The target was a putative low-complexity protein from Allocoleopsis franciscana, possibly a single domain of it.

Target sequence: MCANLSAANLSQANLKNAQFNSANLSGTNLYASNLLGVSLINLNLSGANLSQANLCAADLRSANLSQANLSVTDLRGANLSNANLEKANLKDAKLEGAKLEGAKLSGAIMPDGTTHE

Starting nanobody sequence, numbered sequentially like the target: QVQLAETGGGLVQPGGARTLSCAASESISSLLGIGWYRQAPGKPRELVAEIDSLGIKFYGDSLKGRFTISRDNAANTVNLQMNNLAPEDTALYYCNAESLESGKAVEYWGQGTQVTVSS

The two are predicted to dock like this:
Amino acid sequence: MCANLSAANLSQANLKNAQFNSANLSGTNLYASNLLGVSLINLNLSGANLSQANLCAADLRSANLSQANLSVTDLRGANLSNANLEKANLKDAKLEGAKLEGAKLSGAIMPDGTTHE
Amino acid sequence: QVQLAETGGGLVQPGGARTLSCAASESISSLLGIGWYRQAPGKPRELVAEIDSLGIKFYGDSLKGRFTISRDNAANTVNLQMNNLAPEDTALYYCNAESLESGKAVEYWGQGTQVTVSS
């Protein structure tokens, strides 16, 4: 999918195993969507609403998630290596088994509600 | 290793109703998702309904609001209530689940239960 989906409303969409290729997802409403196992490598998700989304086992390497709402998101087993999570909200997110090597976390709200420096 | 066992299939009259049940060998609250697919002869397998790890429900496009998925935590089952059944709903219905194993989503399938709607 090579579409510009910026600010699109995909809340509660079932996107399990969807392919987004070079889509622009900045500001996209993905609230409560099912994104299990999707590839989002290098994609722009800045400011997206991913609250309560299922991103288990998603590939988010080098994705731009700056300022994204990831509260209550299930990220178990997700690959967030080198992702930009600056100022993202991860409050109550599930991160068991997630890979965070190289991720930028400055200003992020961590799952326990504390802010990462 | 997740084991999935479907029950509740059988022959049903047009307009009838049926509930399928899927029992899982692991707590369904620990799974990444669990639900139902179906496959009619000569057709691709298609999503009927699923519940994700956060309890959000998703339905296949062709169901016209006739089917409802639910969890039963006490029985550790996921149930599919099917209403107003028609001959086109005749299919083998499969339980499907994903588990997180070694950092990967691993997919499991039941053996399937046949629902046959008489014509």
């Amino acid at each position: 999918m090579c579409a510009n989906l910026s600010a699109a409303n995909l809340s509660q969409a079932n996107l399990k195993n969807a392919q987004f290729n070079s889509a622009n997802l900045s500001g996209t409403n993905l609230y409560a969507s099912n994104l299990l196992g999707v590839s989002l490598i290098n994609l722009n998700l800045s400011g997206a609403n991913l609250s309560q989304a299922n991103l288990c086992a998603a590939d988010l390497r080098s994705a731009n998630l700056s300022q994204a709402n990831l509260s209550v998101t299930d990220l178990r087993g997700a690959n967030l290596s080198n992702a930009n999570l600056e100022k993202a909200n991860l409050k109550d997110a599930k991160l068991e088994g997630a890979k965070l090597e190289g991720a930028k976390l400055s200003g992020a709200i961590m799952p326990d509600g504390t802010t990462h420096e | 290793q997740v084991q999935l066992a479907e029950t509740g299939g059988g022959l049903v009259q047009p307009g009838g109703a049926r509930t399928l049940s899927c029992a899982a060998s692991e707590s369904i609250s620990s799974l990444l998702g669990i639900g139902w697919y179906r496959q009619a002869p000569g057709k691709p397998r298609e999503l009927v309904a699923e519940i994700d790890s956060l309890g959000i429900k998703f339905y296949g496009d062709s169901l016209k609001g006739r089917f409802t998925i639910s969890r039963d935590n006490a029985a550790n089952t996921v149930n599919l209530q099917m209403n107003n059944l028609a001959p086109e709903d005749t299919a083998l219905y499969y339980c499907n689940a994903e588990s997180l194993e070694s950092g990967k989503a691993v997919e499991y399938w039941g053996q399937g239960t046949q629902v046959t709607v008489s014509s």

Every structure and binding outcome described here came from computation, and none was measured.

## Step 1: K57T

The substitution K57T changed a CDR2 residue of the binder that had no lasting contact with the target. The predicted binding outlook was likely neutral. Threonine made no lasting contact either, which probably explained why the lost positive charge mattered so little. The starting design remained the parent sequence, the best design so far and the base for the next step.

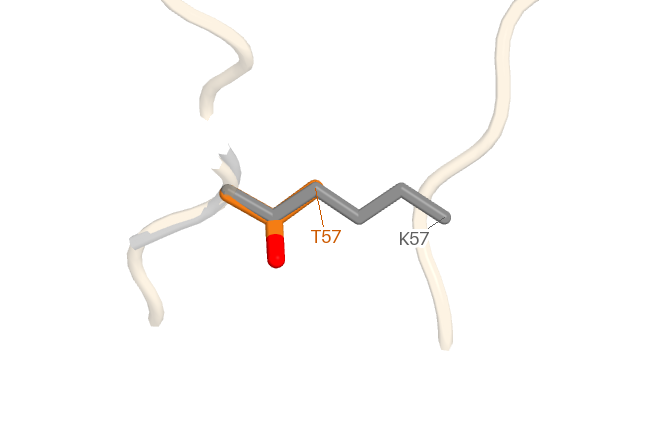
Close-up of K57T, with no target residue near enough to draw; close-ups show the old side chain in gray, the new one in orange and target residues in blue. Dashes in these pictures mark polar contacts in a single prediction; the text goes by what most predictions agree on, which may be fewer bonds.

## Step 2: L100N

In CDR3, L100N replaced a leucine that rested against target R76 and G77. With it in place, the binder was predicted to underperform the parent sequence by a wide margin. No reliable bound arrangement emerged, and the substitution was dropped. Leucine can cover the hydrocarbon stem of an arginine and the exposed backbone of a glycine, a job for which polar asparagine was probably ill suited.

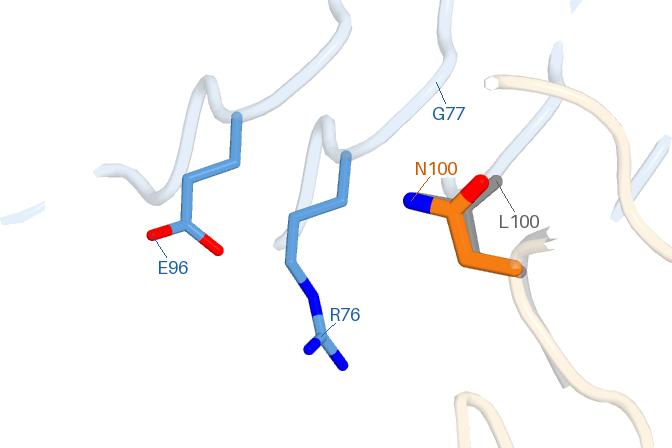
Close-up of L100N with target R76, G77 and E96.

## Step 3: L54R, I56R and G103D

This step combined L54R and I56R in CDR2 with G103D in CDR3. Binder L54 had lain against target Q52 and D74, binder I56 had touched target A32, and binder G103 had grazed target G77. This form of the binder was expected to grip the target far less tightly. Its placement was uncertain, and it was set aside. Charged groups are costly to bury, but with several introduced together, none could be singled out.

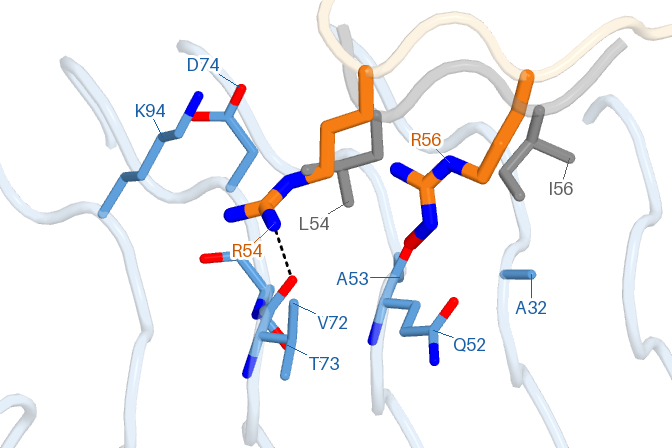
Close-up of L54R and I56R with target residues including A32, Q52 and D74.

## Step 4: S102G

S102G removed the side chain of a CDR3 serine that did not steadily engage the target. Afterward, the modelled binder held on about as tightly as the parent sequence did. Glycine also stayed clear of the target, so the hydroxyl seemed dispensable and any added flexibility tolerable. The parent sequence was unchanged.

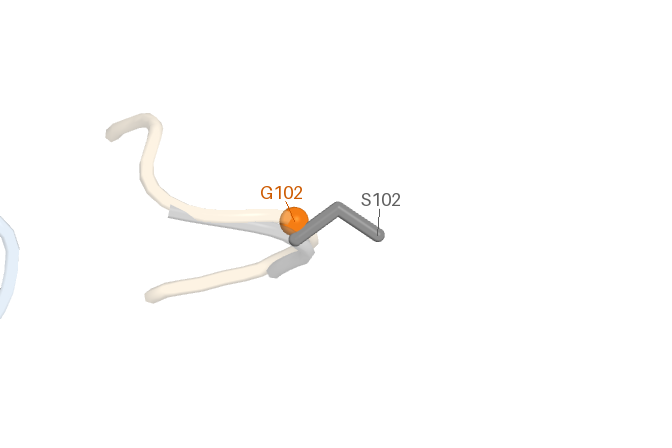
Close-up of S102G, with no target residue near enough to draw.

## Step 5: L54R, E98Y and G103D

Here L54R and G103D were joined by E98Y in CDR3. Binder L54 had touched target Q52 and D74, and binder G103 had brushed target G77. Binder E98 had formed a salt bridge with target K16 and leaned on target L36. In silico, the combination sharply lowered affinity. It gave no dependable complex and was discarded. The substitutions shared with step 3, L54R and G103D, were the natural suspects, although neither had been isolated.

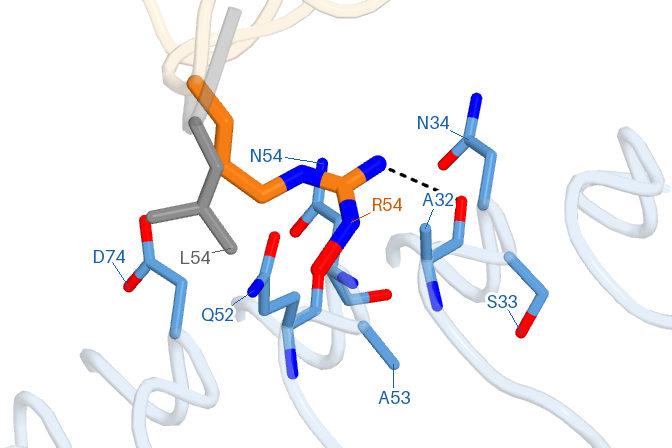
Close-up of L54R with target residues including Q52, A53, N54 and D74.

## Step 6: K57T, E98Y and S102G

This step brought together K57T, E98Y and S102G. Of the original binder residues, only E98 had steadily contacted the target, through its salt bridge to K16 and its contact with L36. Predicted affinity increased relative to the parent sequence, and all three substitutions were carried forward.

Binder Y98 lay against target K16 and L36, while binder T57 and G102 remained out of contact. An aromatic ring can cover both a leucine and the stem of a lysine, which may have compensated for the salt bridge. However, E98Y had not been tested alone, so the gain belonged to the combination.

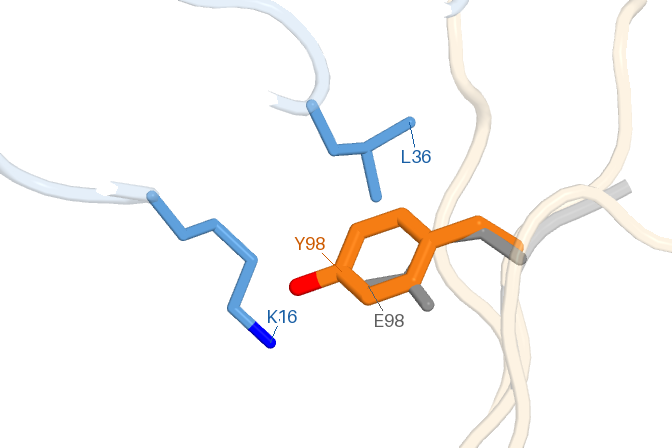
Close-up of E98Y with target K16 and L36.

## Step 7: D52N

D52N turned a CDR2 carboxylate into an amide of nearly the same shape, at a position that only lightly touched target N54. The computed binding outlook was strongly negative. The variant could not be docked with confidence and was not kept. So faint a contact did not explain the loss; the aspartate's charge or hydrogen bonding may have helped organize the loop.

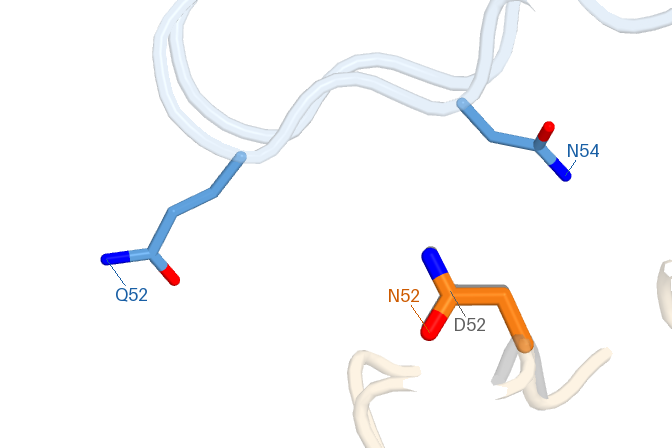
Close-up of D52N with target Q52 and N54.

## Step 8: S29A, L32F and F58W

S29A and L32F in CDR1 were combined with F58W in CDR2. Binder S29 had skimmed target R76. Binder L32 had nestled against target L36 and C56, with a backbone hydrogen bond to target N54, and binder F58 had covered target Q12, A13, N14 and N34. With these substitutions, the binder fell far short of the parent sequence in the prediction. No credible binding geometry was found, and the set was dropped. Larger rings may have crowded two snug sites, but their separate effects were unknown.

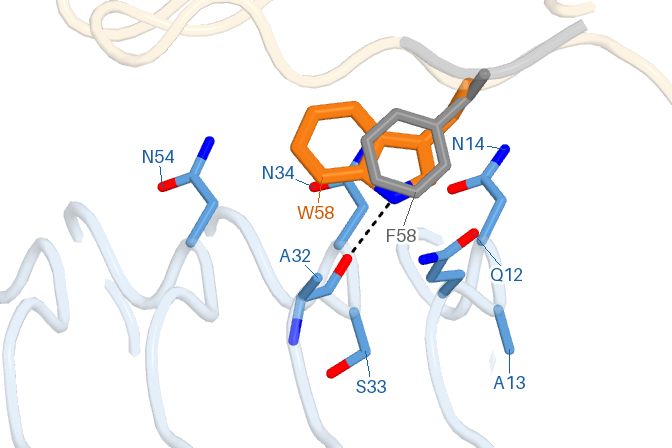
Close-up of F58W with target residues including Q12, A13, N14 and N34.

## Step 9: I56Y

I56Y replaced the CDR2 isoleucine that sat against target A32. The I56Y form was predicted to grip the target more tightly, and it became the parent sequence. Tyrosine kept the contact with target A32, extended onto target Q52, and hydrogen bonded to target Y31 and Q52. Its ring apparently supplied a broader nonpolar surface while carrying a hydroxyl to polar partners that isoleucine could not use.

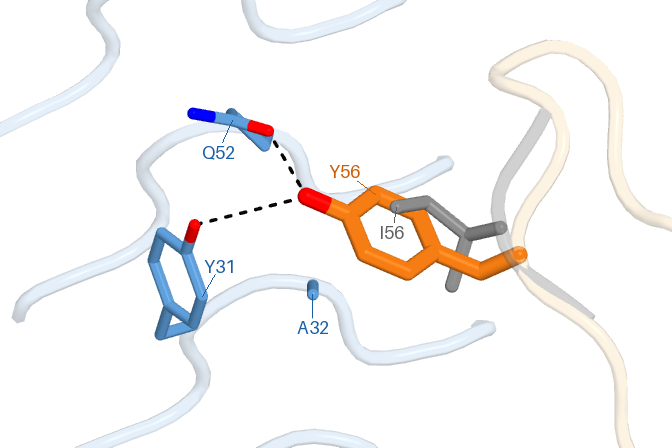
Close-up of I56Y with target Y31, A32 and Q52.

## Step 10: E50L

E50L exchanged a CDR2 glutamate that had a hydrogen bond to target N14 and a salt bridge to target K16. After this substitution, the binder was expected to hold on much more loosely than the parent sequence did. The model settled on no trustworthy complex, and glutamate was retained. Leucine could supply neither interaction and probably left those polar target groups covered but poorly satisfied.

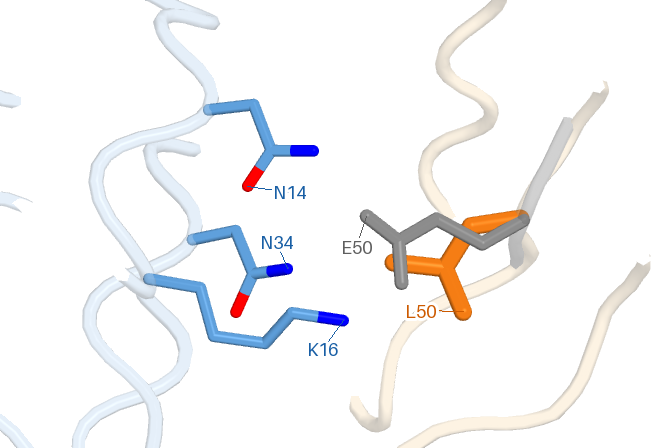
Close-up of E50L, laid onto the earlier design's pose, with target N14, K16 and N34.

## Step 11: D52L

D52L placed a hydrophobic side chain where the binder's aspartate had rested against target N54. In silico, it greatly reduced affinity. Again the bound arrangement was unresolved, and the aspartate stayed. Asparagine and leucine both resemble aspartate in size and branching, yet neither had replaced it successfully. This suggested that the carboxylate itself mattered, though the contacts did not reveal why.

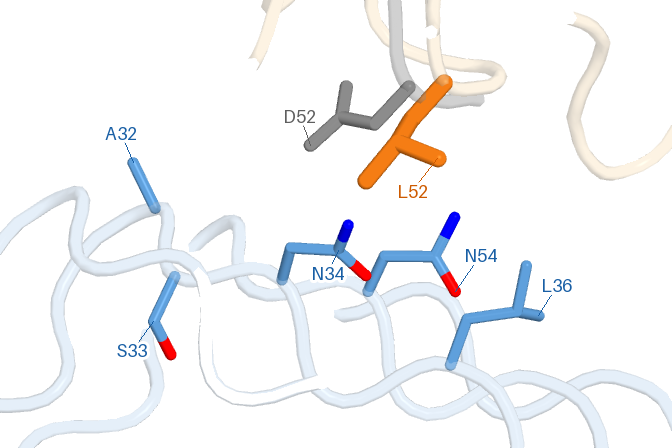
Close-up of D52L with target residues including N34, L36 and N54.

## Step 12: Y56T

Y56T shortened the binder residue that lay on target A32 and Q52 and hydrogen bonded to target Y31 and Q52. Computed affinity decreased relative to the parent sequence, so tyrosine was kept. Threonine made only glancing contact with target A32. It still had a hydroxyl, but presumably held it too close to the backbone to reach tyrosine's partners.

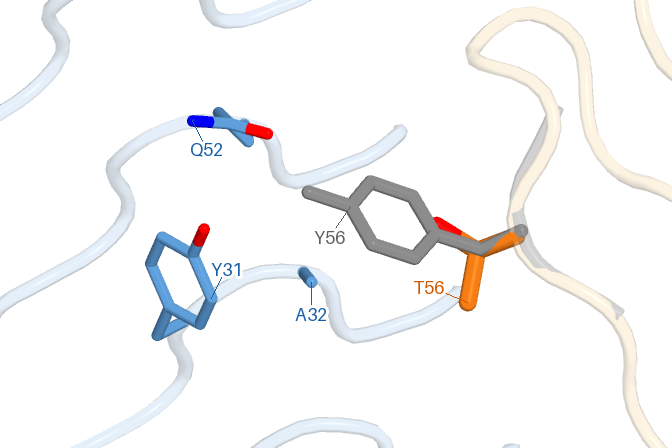
Close-up of Y56T with target Y31, A32 and Q52.

## Step 13: Y98E

Y98E restored the original CDR3 glutamate in place of a tyrosine that, in the current parent sequence, leaned on target L36. The modelled outlook for binding was likely neutral, and Y98 stayed. Glutamate recovered its salt bridge with target K16 and still touched target L36, but the hydrogen bond from binder framework residue Y37 to target K16 disappeared. These changes may have offset each other. The result also cautioned against crediting tyrosine alone for step 6.

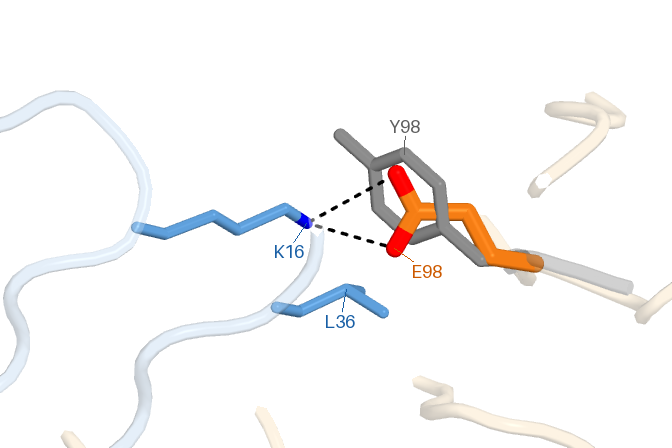
Close-up of Y98E with target K16 and L36.

## Step 14: L54R

L54R was now made alone, replacing a binder leucine that lay against target Q52 and A53. With it in place, the binder was predicted to perform far worse than the parent sequence. It had no convincing placement and was rejected. Although target D74 was nearby as a possible charge partner, the site seemed to suit a compact nonpolar side chain better than a long, charged one. L54R could therefore have accounted for steps 3 and 5, leaving the effects of I56R and G103D unknown.

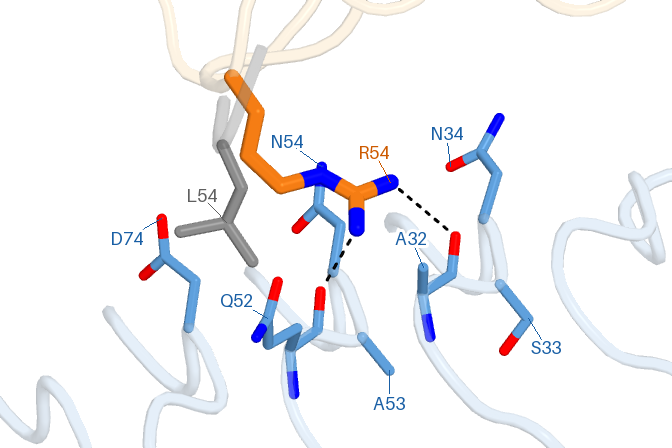
Close-up of L54R with target residues including Q52, A53, N54 and D74.

## Step 15: S53G, Y98E and G103L

This step combined S53G in CDR2 with Y98E and G103L in CDR3. Binder S53 had hydrogen bonded to target D74, binder Y98 had touched target L36, and binder G103 had just reached target G77. The resulting form was computed to grip the target much less tightly and was not carried forward.

Binder G53 merely brushed target D74 and K94. Binder E98 paired with target K16 and touched L36, while binder L103 met target G97. Because Y98E alone had been about neutral, suspicion fell on the lost serine hydrogen bond or on replacing the flexible G103, but the two could not be separated.

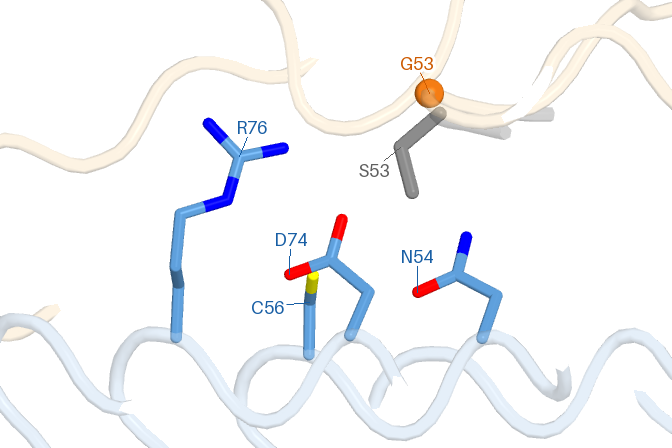
Close-up of S53G with target N54, C56, D74 and R76.

## Step 16: Y56S

Y56S substituted serine for the binder tyrosine that contacted target Y31, A32 and Q52. Afterward, the modelled binder held on far more loosely than the parent sequence did, and tyrosine stayed. Serine scarcely reached target A32, and a hydrogen bond gained between binder E50 and target N34 did not make up the loss. Together with the isoleucine and threonine results, this suggested that the position rewarded reach and nonpolar surface, and that a hydroxyl alone was insufficient.

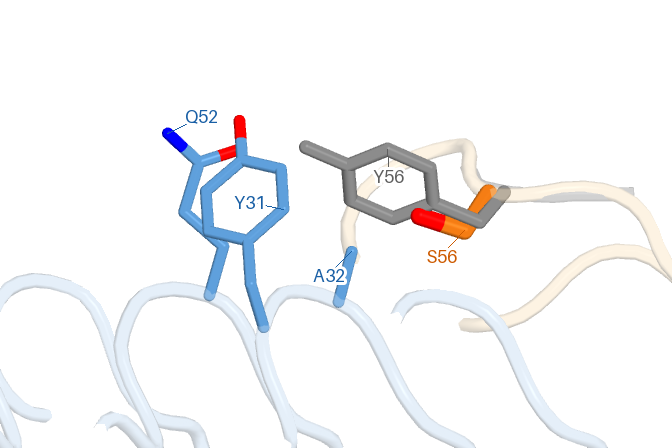
Close-up of Y56S with target Y31, A32 and Q52.

## Step 17: G33E

G33E added an acidic side chain at a CDR1 position that had no stable contact with the target. In silico, it raised affinity, and the variant became the parent sequence. Binder E33 formed a salt bridge with target K16, hydrogen bonded to target N34 and lay against target L36. Binder E50 also gained a hydrogen bond to target N34. Glutamate probably filled unused space, with its stem beside the leucine and its carboxylate among complementary polar groups.

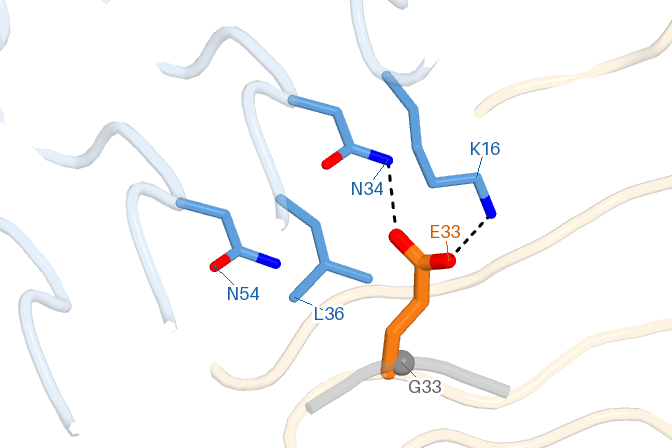
Close-up of G33E with target K16, N34, L36 and N54.

## Step 18: L32I, F58L and A105G

L32I in CDR1, F58L in CDR2 and A105G in CDR3 were made together. Binder L32 had touched target L36, C56 and R76, with its backbone hydrogen bonded to target N54. Binder F58 had spanned target Q12, A13, N14 and N34, and binder A105 had grazed target A57. Predicted affinity fell steeply relative to the parent sequence. No well-defined complex emerged, and the set was discarded. Altered branching at 32 or loss of the flat ring at 58 could have spoiled the fit, but neither was isolated.

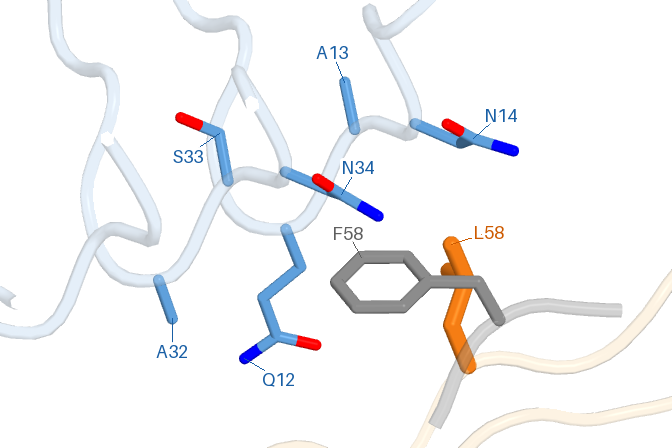
Close-up of F58L with target residues including Q12, A13, N14 and N34.

## The resulting design and the target's preferences

The best design overall came from step 17 and carried G33E, I56Y, K57T, E98Y and S102G. It had a confidently modelled interface and was predicted to bind far better than the starting nanobody.

Final sequence: QVQLAETGGGLVQPGGARTLSCAASESISSLLEIGWYRQAPGKPRELVAEIDSLGYTFYGDSLKGRFTISRDNAANTVNLQMNNLAPEDTALYYCNAYSLEGGKAVEYWGQGTQVTVSS

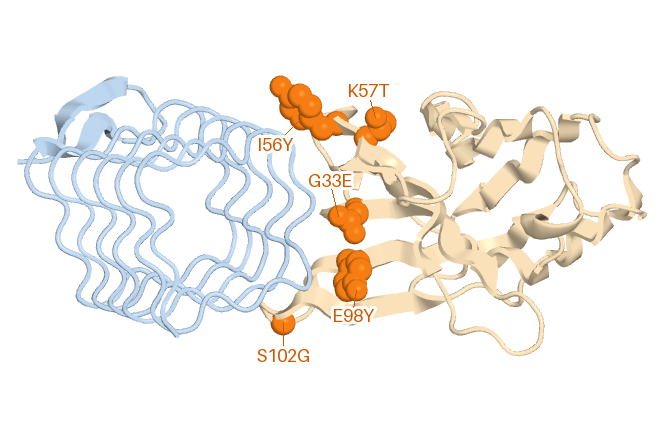
The whole final complex, with the target in pale blue, the binder in pale orange and side chains that differ from the start as orange spheres.

The predictions favored acidic side chains at binder positions 33 and 50, facing target K16 and the neighboring asparagines, with binder Y37 also bonding to that lysine. They favored tyrosine at binder position 56 to reach target Y31, A32 and Q52, aspartate at 52, and leucine at both 54, beside target Q52, and 100, beside target R76. Binder L32, S53 and F58 also carried the interface and looked worth preserving, although they had been changed only in combinations. Binder position 98 accepted tyrosine or glutamate against target L36, while 57 and 102 tolerated the substitutions tried.

The changes to avoid in the binder, according to the predictions, were removing the carboxylate at 50 or 52, placing arginine at 54 or asparagine at 100, and shrinking 56 to a small polar residue.